Student: How does a nanobody grip a mostly helical surface where proline and leucine lie among charged side chains?

Tutor: It has to cover the nonpolar atoms while leaving the polar ones with partners or water. That is the problem on shikimate kinase from Francisella tularensis subsp. tularensis. The structures and outcomes here all come from prediction, with no binding measured.

Student: The kinase sequence is: MIRTKNIFLIGPVGAGKSTIGKQLAKQLKLEFIDSDDVIEKKCGVDINWIFDLEGEEGFRKREREVIAEILAEKQNIVLATGGGAILDPETRSLLSSRGKVVYLEATIEQQLERTSKDTKRPLLRVDDKRPVLEQLMAEREPLYRSIADVVVETNGATVKNIVNKISTFLVEETIL

The starting nanobody, numbered sequentially rather than by an antibody scheme, is: EVQLVESGGGLVQAGGSLRLSCVASGITISNDVLAWYRQPPGNERDWVATIGDRRINYADSVKGRFTVSRDNAKNTLYLQMNSLEPEDTATYYCWDADERIWGQGTLVTVSS

A model of the two together, with the target as the first chain:
């Protein structure tokens, strides 16, 4: 039986979705796609500019459209999604029906550490990022869990260990 | 007016049970991602459980003791809490993640 092997990485900023996704895709011999990169390439500007010009609502519309287009055109991929992609119900439905969803968990401390020098996140362009990250996690945690097929904690783990854990899950679910 | 109203909190001895309710008005919650959170005295809100279309998830600290459910006819989210421990003492909040609204909270106190 031939099956489509789509793996979707969700989770907060700083969870390592792109780094883990690239390594996972290499190990599984799948194409790696980062939806934020695709959005930026299609728009010709970075995400901060999209937020400044069109607000969050405009960005979420573009994000939904890009993810839908990727899934209509591509098979056998590892897709890393933006932290807010799951806010859209249609995106949640597509991800949960078209493949396996991996929620990469990151503590607030990991998120703070990994975003300390990052200026590409419009919602984190503030002096003190902790209250913003805590609010985002409180609001989004139920959404991540609502579609996750597996939850993988990234705190204290190497990229290799995380990728191996994801691969083991995929074998146990007879996806590979 | 859109609101979520929790009820069913109170004082219970360790080992006891309570059932919390969260009644929604002004919205229909049948297709929404809904959650329970709790805020222990002097601490931040902690996630407890989530119910979506197909999945129910629990925090490790409550697995096997708490059960979340929803009654679409009554537009109500429930939390059945069994084998309560003093550490479960908190104000419990319901959250509609799609509508992005919180309830007012209901206090649960578990005495030893």
């Amino acid at each position: 039986m031939i099956r489509t092997k789509n793996i979707f990485l969700i989770g907060p900023v700083g969870a390592g979705k792109s780094t883990i996704g690239k390594q996972l895709a290499k190990q599984l011999k799948l194409e790696f796609i980062d939806s934020d990169d695709v959005i930026e390439k299609k728009c010709g500007v970075d995400i901060n500019w999209i937020f400044d010009l069109e607000g969050e609502e405009g960005f979420r519309k573009r994000e939904r459209e890009v993810i839908a287009e990727i899934l209509a055109e591509k098979q056998n991929i590892v897709l890393a999604t933006g932290g807010g992609a799951i806010l859209d119900p249609e995106t949640r439905s597509l991800l949960s029906s078209r493949g396996k969803v991996v929620y990469l968990e990151a503590t607030i401390e990991q998120q703070l550490e990994r975003t300390s020098k990052d200026t590409k996140r419009p919602l984190l362009r503030v002096d003190d990022k902790r209250p913003v990250l805590e609010q985002l996690m409180a609001e989004r945690e139920p959404l991540y869990r609502s579609i996750a097929d597996v939850v993988v904690e990234t705190n204290g783990a190497t990229v290799k260990n995380i990728v191996n854990k994801i691969s083991t899950f995929l074998v146990e679910e007879t996806i590979l | 007016e859109v609101q979520l109203v929790e009820s069913g909190g109170g004082l219970v001895q360790a080992g006891g049970s309570l059932r919390l309710s969260c009644v929604a008005s002004g919205i229909t919650i049948s297709n929404d991602v809904l959650a329970w959170y709790r805020q222990p005295p002097g601490n931040e809100r902690d996630w407890v459980a989530t119910i979506g279309d197909r999945r129910i998830n629990y925090a490790d600290s409550v697995k096997g003791r708490f059960t979340v459910s929803r009654d679409n006819a009554k537009n109500t989210l429930y939390l059945q809490m069994n084998s309560l421990e003093p550490e479960d003492t908190a104000t419990y909040y319901c959250w509609d993640a799609d509508e992005r609204i919180w309830g007012q909270g209901t206090l649960v106190t578990v005495s030893s």

Each round alters the parent, the best nanobody so far. How would D98Y, in CDR3, change predicted engagement?

Tutor: D98 forms a salt bridge with the kinase's R92. The substitution weakens predicted engagement. No reliable pose emerges, perhaps because neutral tyrosine cannot replace the charge pairing.

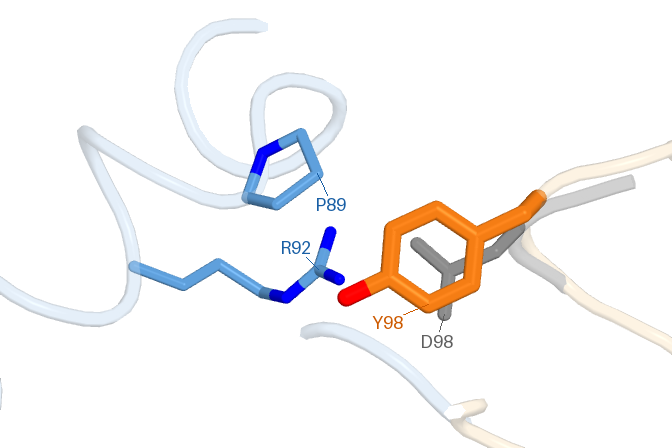
D98Y on the parent's pose near target P89 and R92, with the old side chain gray, the new one orange and target residues blue. Each close-up shows one of several predicted models, with close polar atoms joined by dashes; the description keeps to bonds found in a majority of the models.

Student: Is T50Y+R55E, in CDR2, predicted to improve on the parent?

Tutor: T50 touches target P142, while R55 hydrogen-bonds to the backbone of target I147 and A148 and pairs with D149. No, it is a step backward. The pose is uncertain. Tyrosine might crowd the proline or glutamate repel D149, but we cannot separate them.

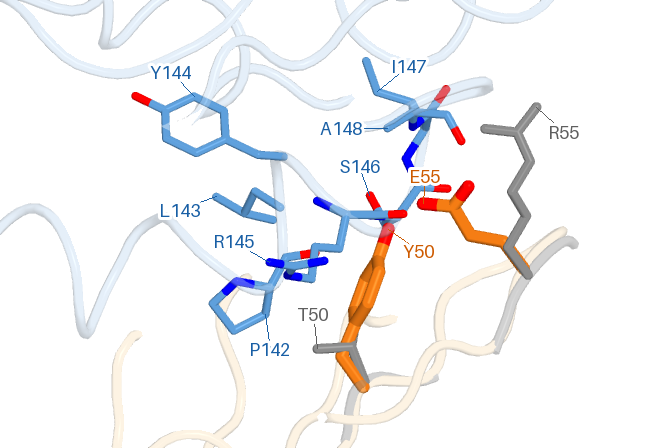
T50Y+R55E on the parent's pose, beside target residues P142 through A148.

Student: How does T50G+R100F alter the interaction?

Tutor: T50 meets that same proline, and R100 in CDR3 makes a salt bridge with target E139. The predicted interaction is diminished. The model cannot place this variant reliably; lost packing, lost charge or both could be responsible.

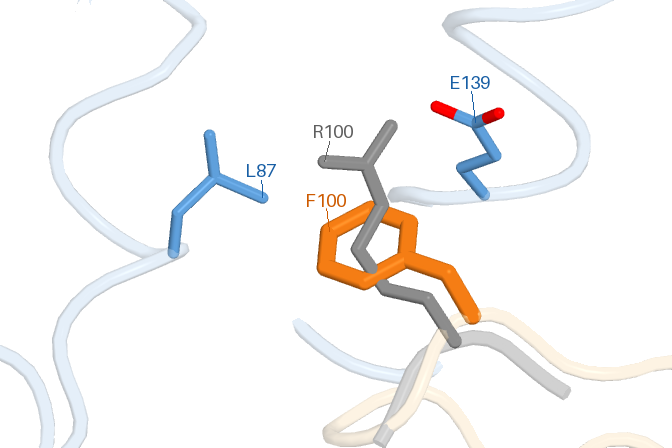
R100F with target L87 and E139.

Student: Does A97D improve recognition?

Tutor: A97, in CDR3, rests against target L143. No, predicted recognition worsens. There is no dependable pose, plausibly because a carboxylate is costly to bury against leucine.

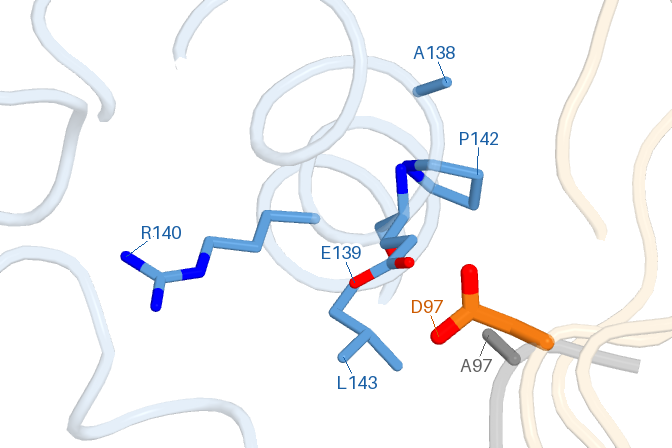
A97D with target A138, E139, R140, P142 and L143.

Student: What would N57S do to engagement?

Tutor: N57, in CDR2, touches target R145 and hydrogen-bonds to its backbone. Predicted engagement strengthens greatly, so this becomes the parent. Serine keeps the hydrogen bond without the packing, and nanobody R54 now reaches target S96. The shorter side chain may let the surfaces settle together.

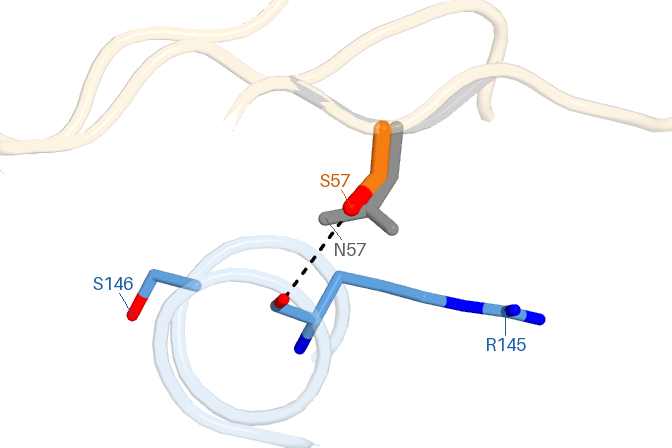
N57S with target R145 and S146.

Student: Is W95Y an improvement on that parent?

Tutor: W95, in CDR3, lies against target E139 and hydrogen-bonds to its backbone. Yes, a predicted improvement, and it carries forward. Tyrosine loses that bond but touches both E139 and P142. Nanobody A97 also reaches P142, while R54 leaves target S96. A smaller ring probably fits better around the proline.

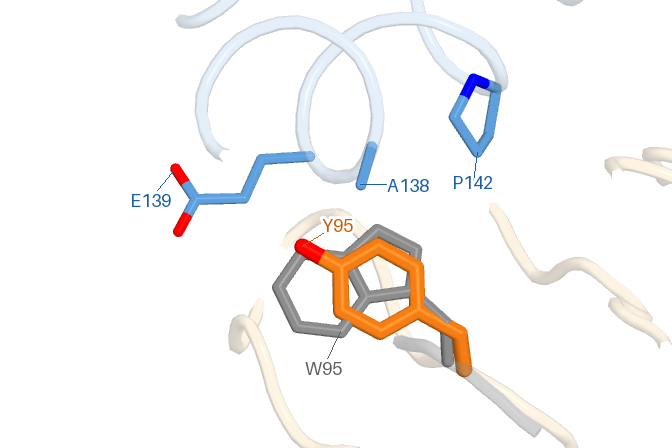
W95Y with target A138, E139 and P142.

Student: How does R55L affect the interaction?

Tutor: R55 now runs along target S146 through D149, bonding to the A148 backbone and pairing with D149. The predicted interaction is sharply diminished. Leucine sits elsewhere, against target P131, V132 and Q135, and nanobody A97 loses P142. A purely nonpolar side chain seems unable to hold the original loop contact.

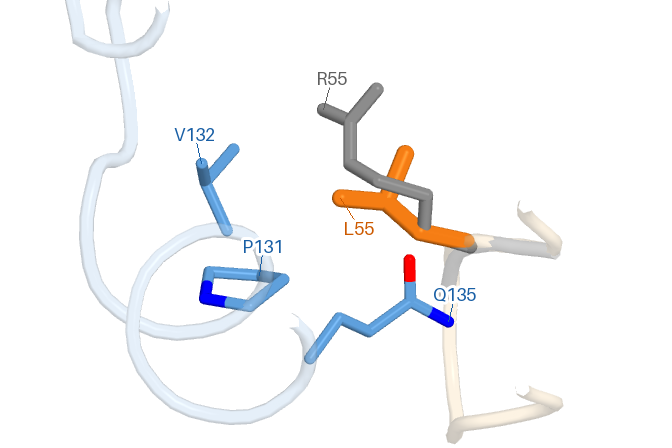
R55L with target P131, V132 and Q135, the parent laid onto the variant's pose.

Student: Is recognition better with V33H?

Tutor: V33, in CDR1, nestles against target P142, L143 and S146. No, predicted recognition is much worse. No convincing pose appears; histidine is probably too large or polar for that spot.

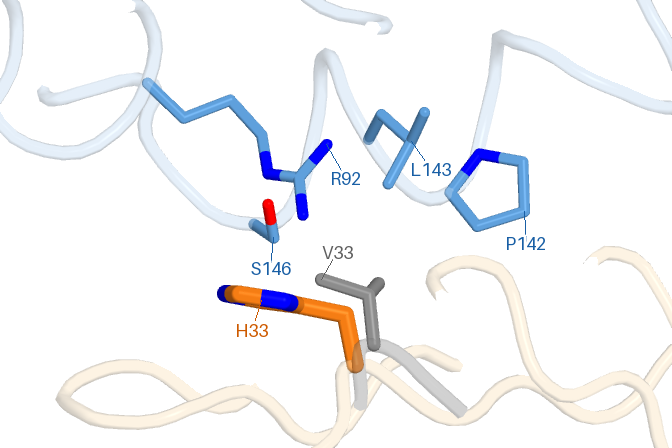
V33H with target R92, P142, L143 and S146.

Student: How would R55Q change engagement?

Tutor: It replaces the arginine linking to target A148 and D149. Predicted engagement is about unchanged, and the parent stays. Glutamine hydrogen-bonds to the backbone of R145 and A148 and touches S146, which suggests backbone bonding can make up for the salt bridge.

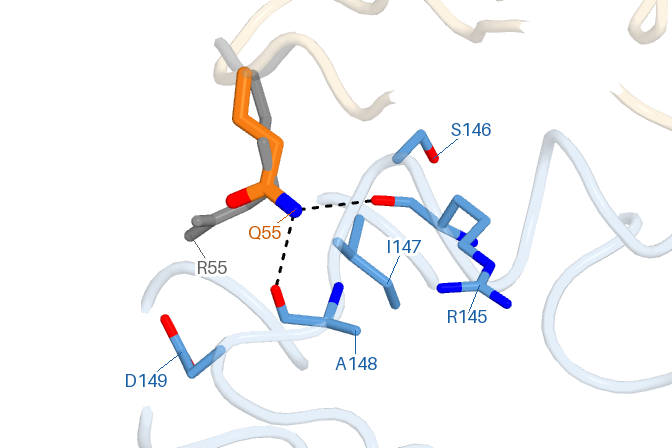
R55Q with target residues R145 through D149.

Student: Does V33L+R55S improve on the parent?

Tutor: V33 covers the target's P142 and L143 patch, and R55 holds its A148 and D149 loop. No, it is a large predicted step backward. The pose is unresolved. Leucine may be too bulky or serine too short, though neither is isolated.

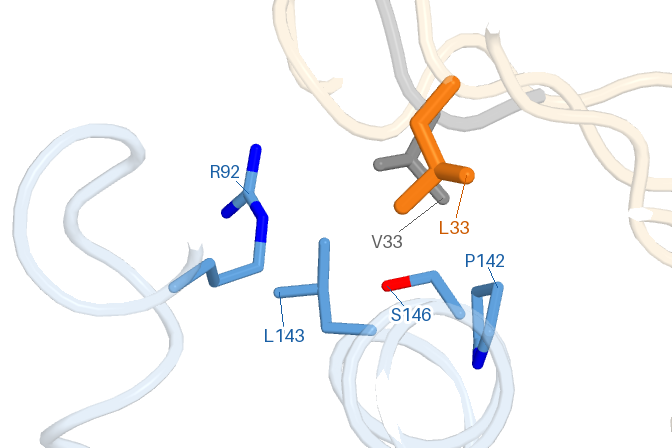
V33L with target R92, P142, L143 and S146.

Student: What does S57M do to the interaction?

Tutor: S57 hydrogen-bonds to the target's R145 backbone. The predicted interaction is greatly diminished. Methionine touches R145 without that bond. Since asparagine has the bond and still trails serine, size may matter here.

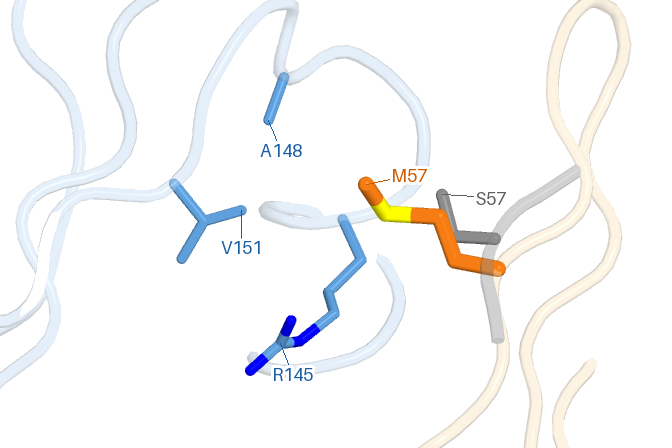
S57M with target R145, A148 and V151.

Student: Does A35G give better recognition?

Tutor: A35, in CDR1, touches target P142. No, predicted recognition worsens. Glycine makes no lasting contact, so the methyl group likely fills useful space.

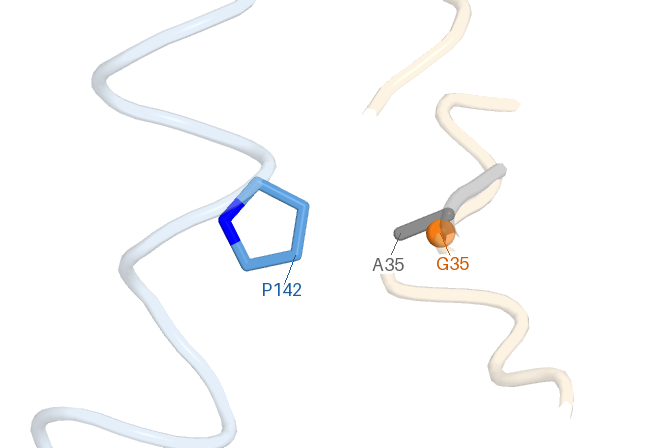
A35G with target P142.

Student: And engagement with R55K?

Tutor: Again, arginine contacts target S146 through D149. Predicted engagement stays about level, and we keep the parent. Lysine retains only the hydrogen bond to the A148 backbone. Glutamine shares that bond, so it looks more important than the salt bridge.

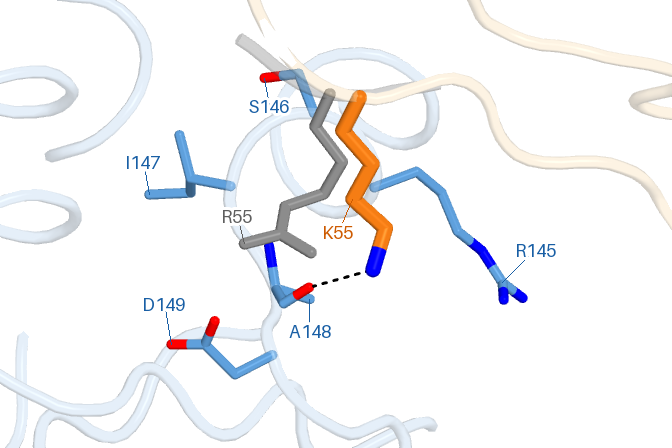
R55K with target residues R145 through D149.

Student: Is D53P+Y95F an improvement?

Tutor: D53, in CDR2, has no persistent target contact, and Y95 touches target E139 and P142. Yes, a predicted improvement, making it the parent. Phenylalanine keeps both contacts, P53 stays clear of the kinase, and nanobody S57 loses its bond to target R145. The contacts don't explain the gain. Proline might stiffen the loop, or shedding the hydroxyl might ease burial, but neither substitution can claim the credit.

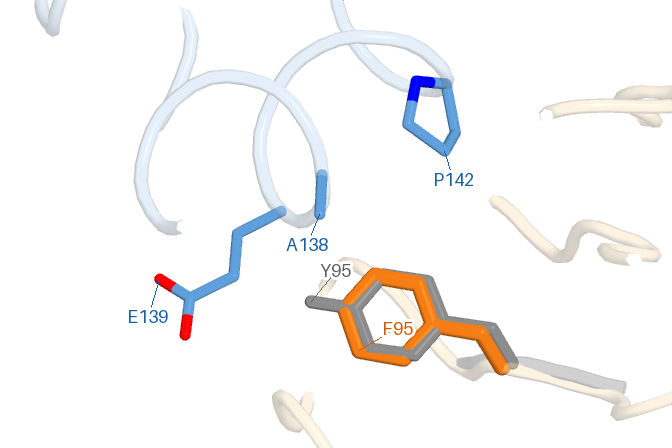
Y95F with target A138, E139 and P142.

Student: How does V33I+A35V alter the interaction?

Tutor: Both original residues touch target P142, and V33 also meets L143 and S146. The predicted interaction is greatly diminished. No trustworthy pose results, possibly because the added bulk at either or both positions overfills the space.

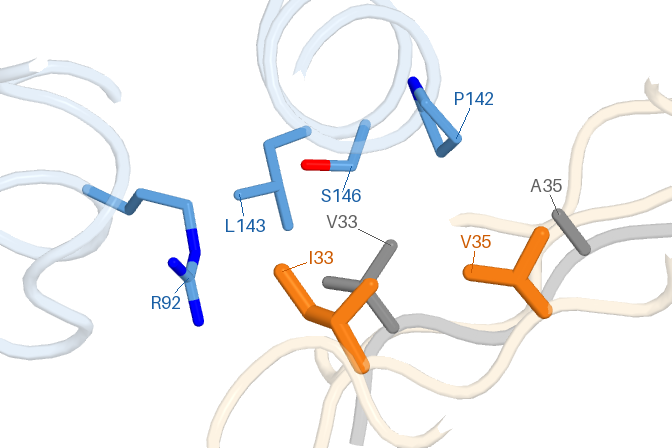
V33I+A35V with target R92, P142, L143 and S146.

Student: Which design is best overall?

Tutor: D53P+N57S+W95F, which has a confidently modelled interface and is predicted to be far better than the start: EVQLVESGGGLVQAGGSLRLSCVASGITISNDVLAWYRQPPGNERDWVATIGPRRISYADSVKGRFTVSRDNAKNTLYLQMNSLEPEDTATYYCFDADERIWGQGTLVTVSS

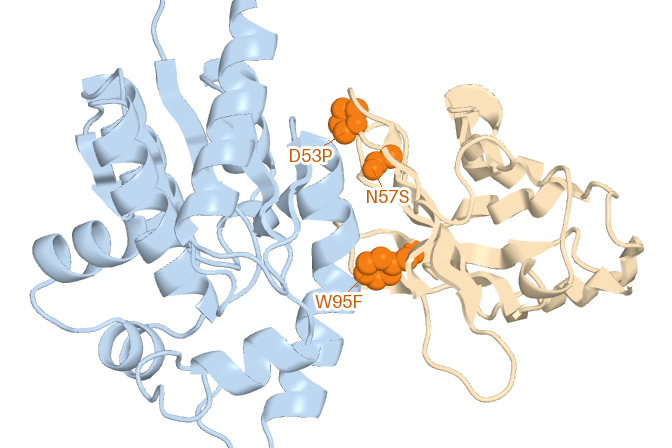
The whole final complex, with the target pale blue, the nanobody pale orange and side chains that differ from the start as orange spheres.

Student: So what does this target want from a binder?

Tutor: The predictions favor a close fit around its P142 and L143. On the nanobody, that means valine at 33, alanine at 35 and 97, threonine at 50, and a single aromatic ring at 95, with phenylalanine accompanied by P53 in the best design. Framework Y37 and W47 also contact this helix but are never varied.

Around that core, they favor a small serine at 57, aspartate at 98 facing target R92, and a long polar side chain at 55 that reaches the target's A148 backbone, whether arginine, lysine or glutamine. They argue against extra bulk at 33 or 57, glycine at 35, a negative charge at 97, tyrosine at 98 and leucine at 55.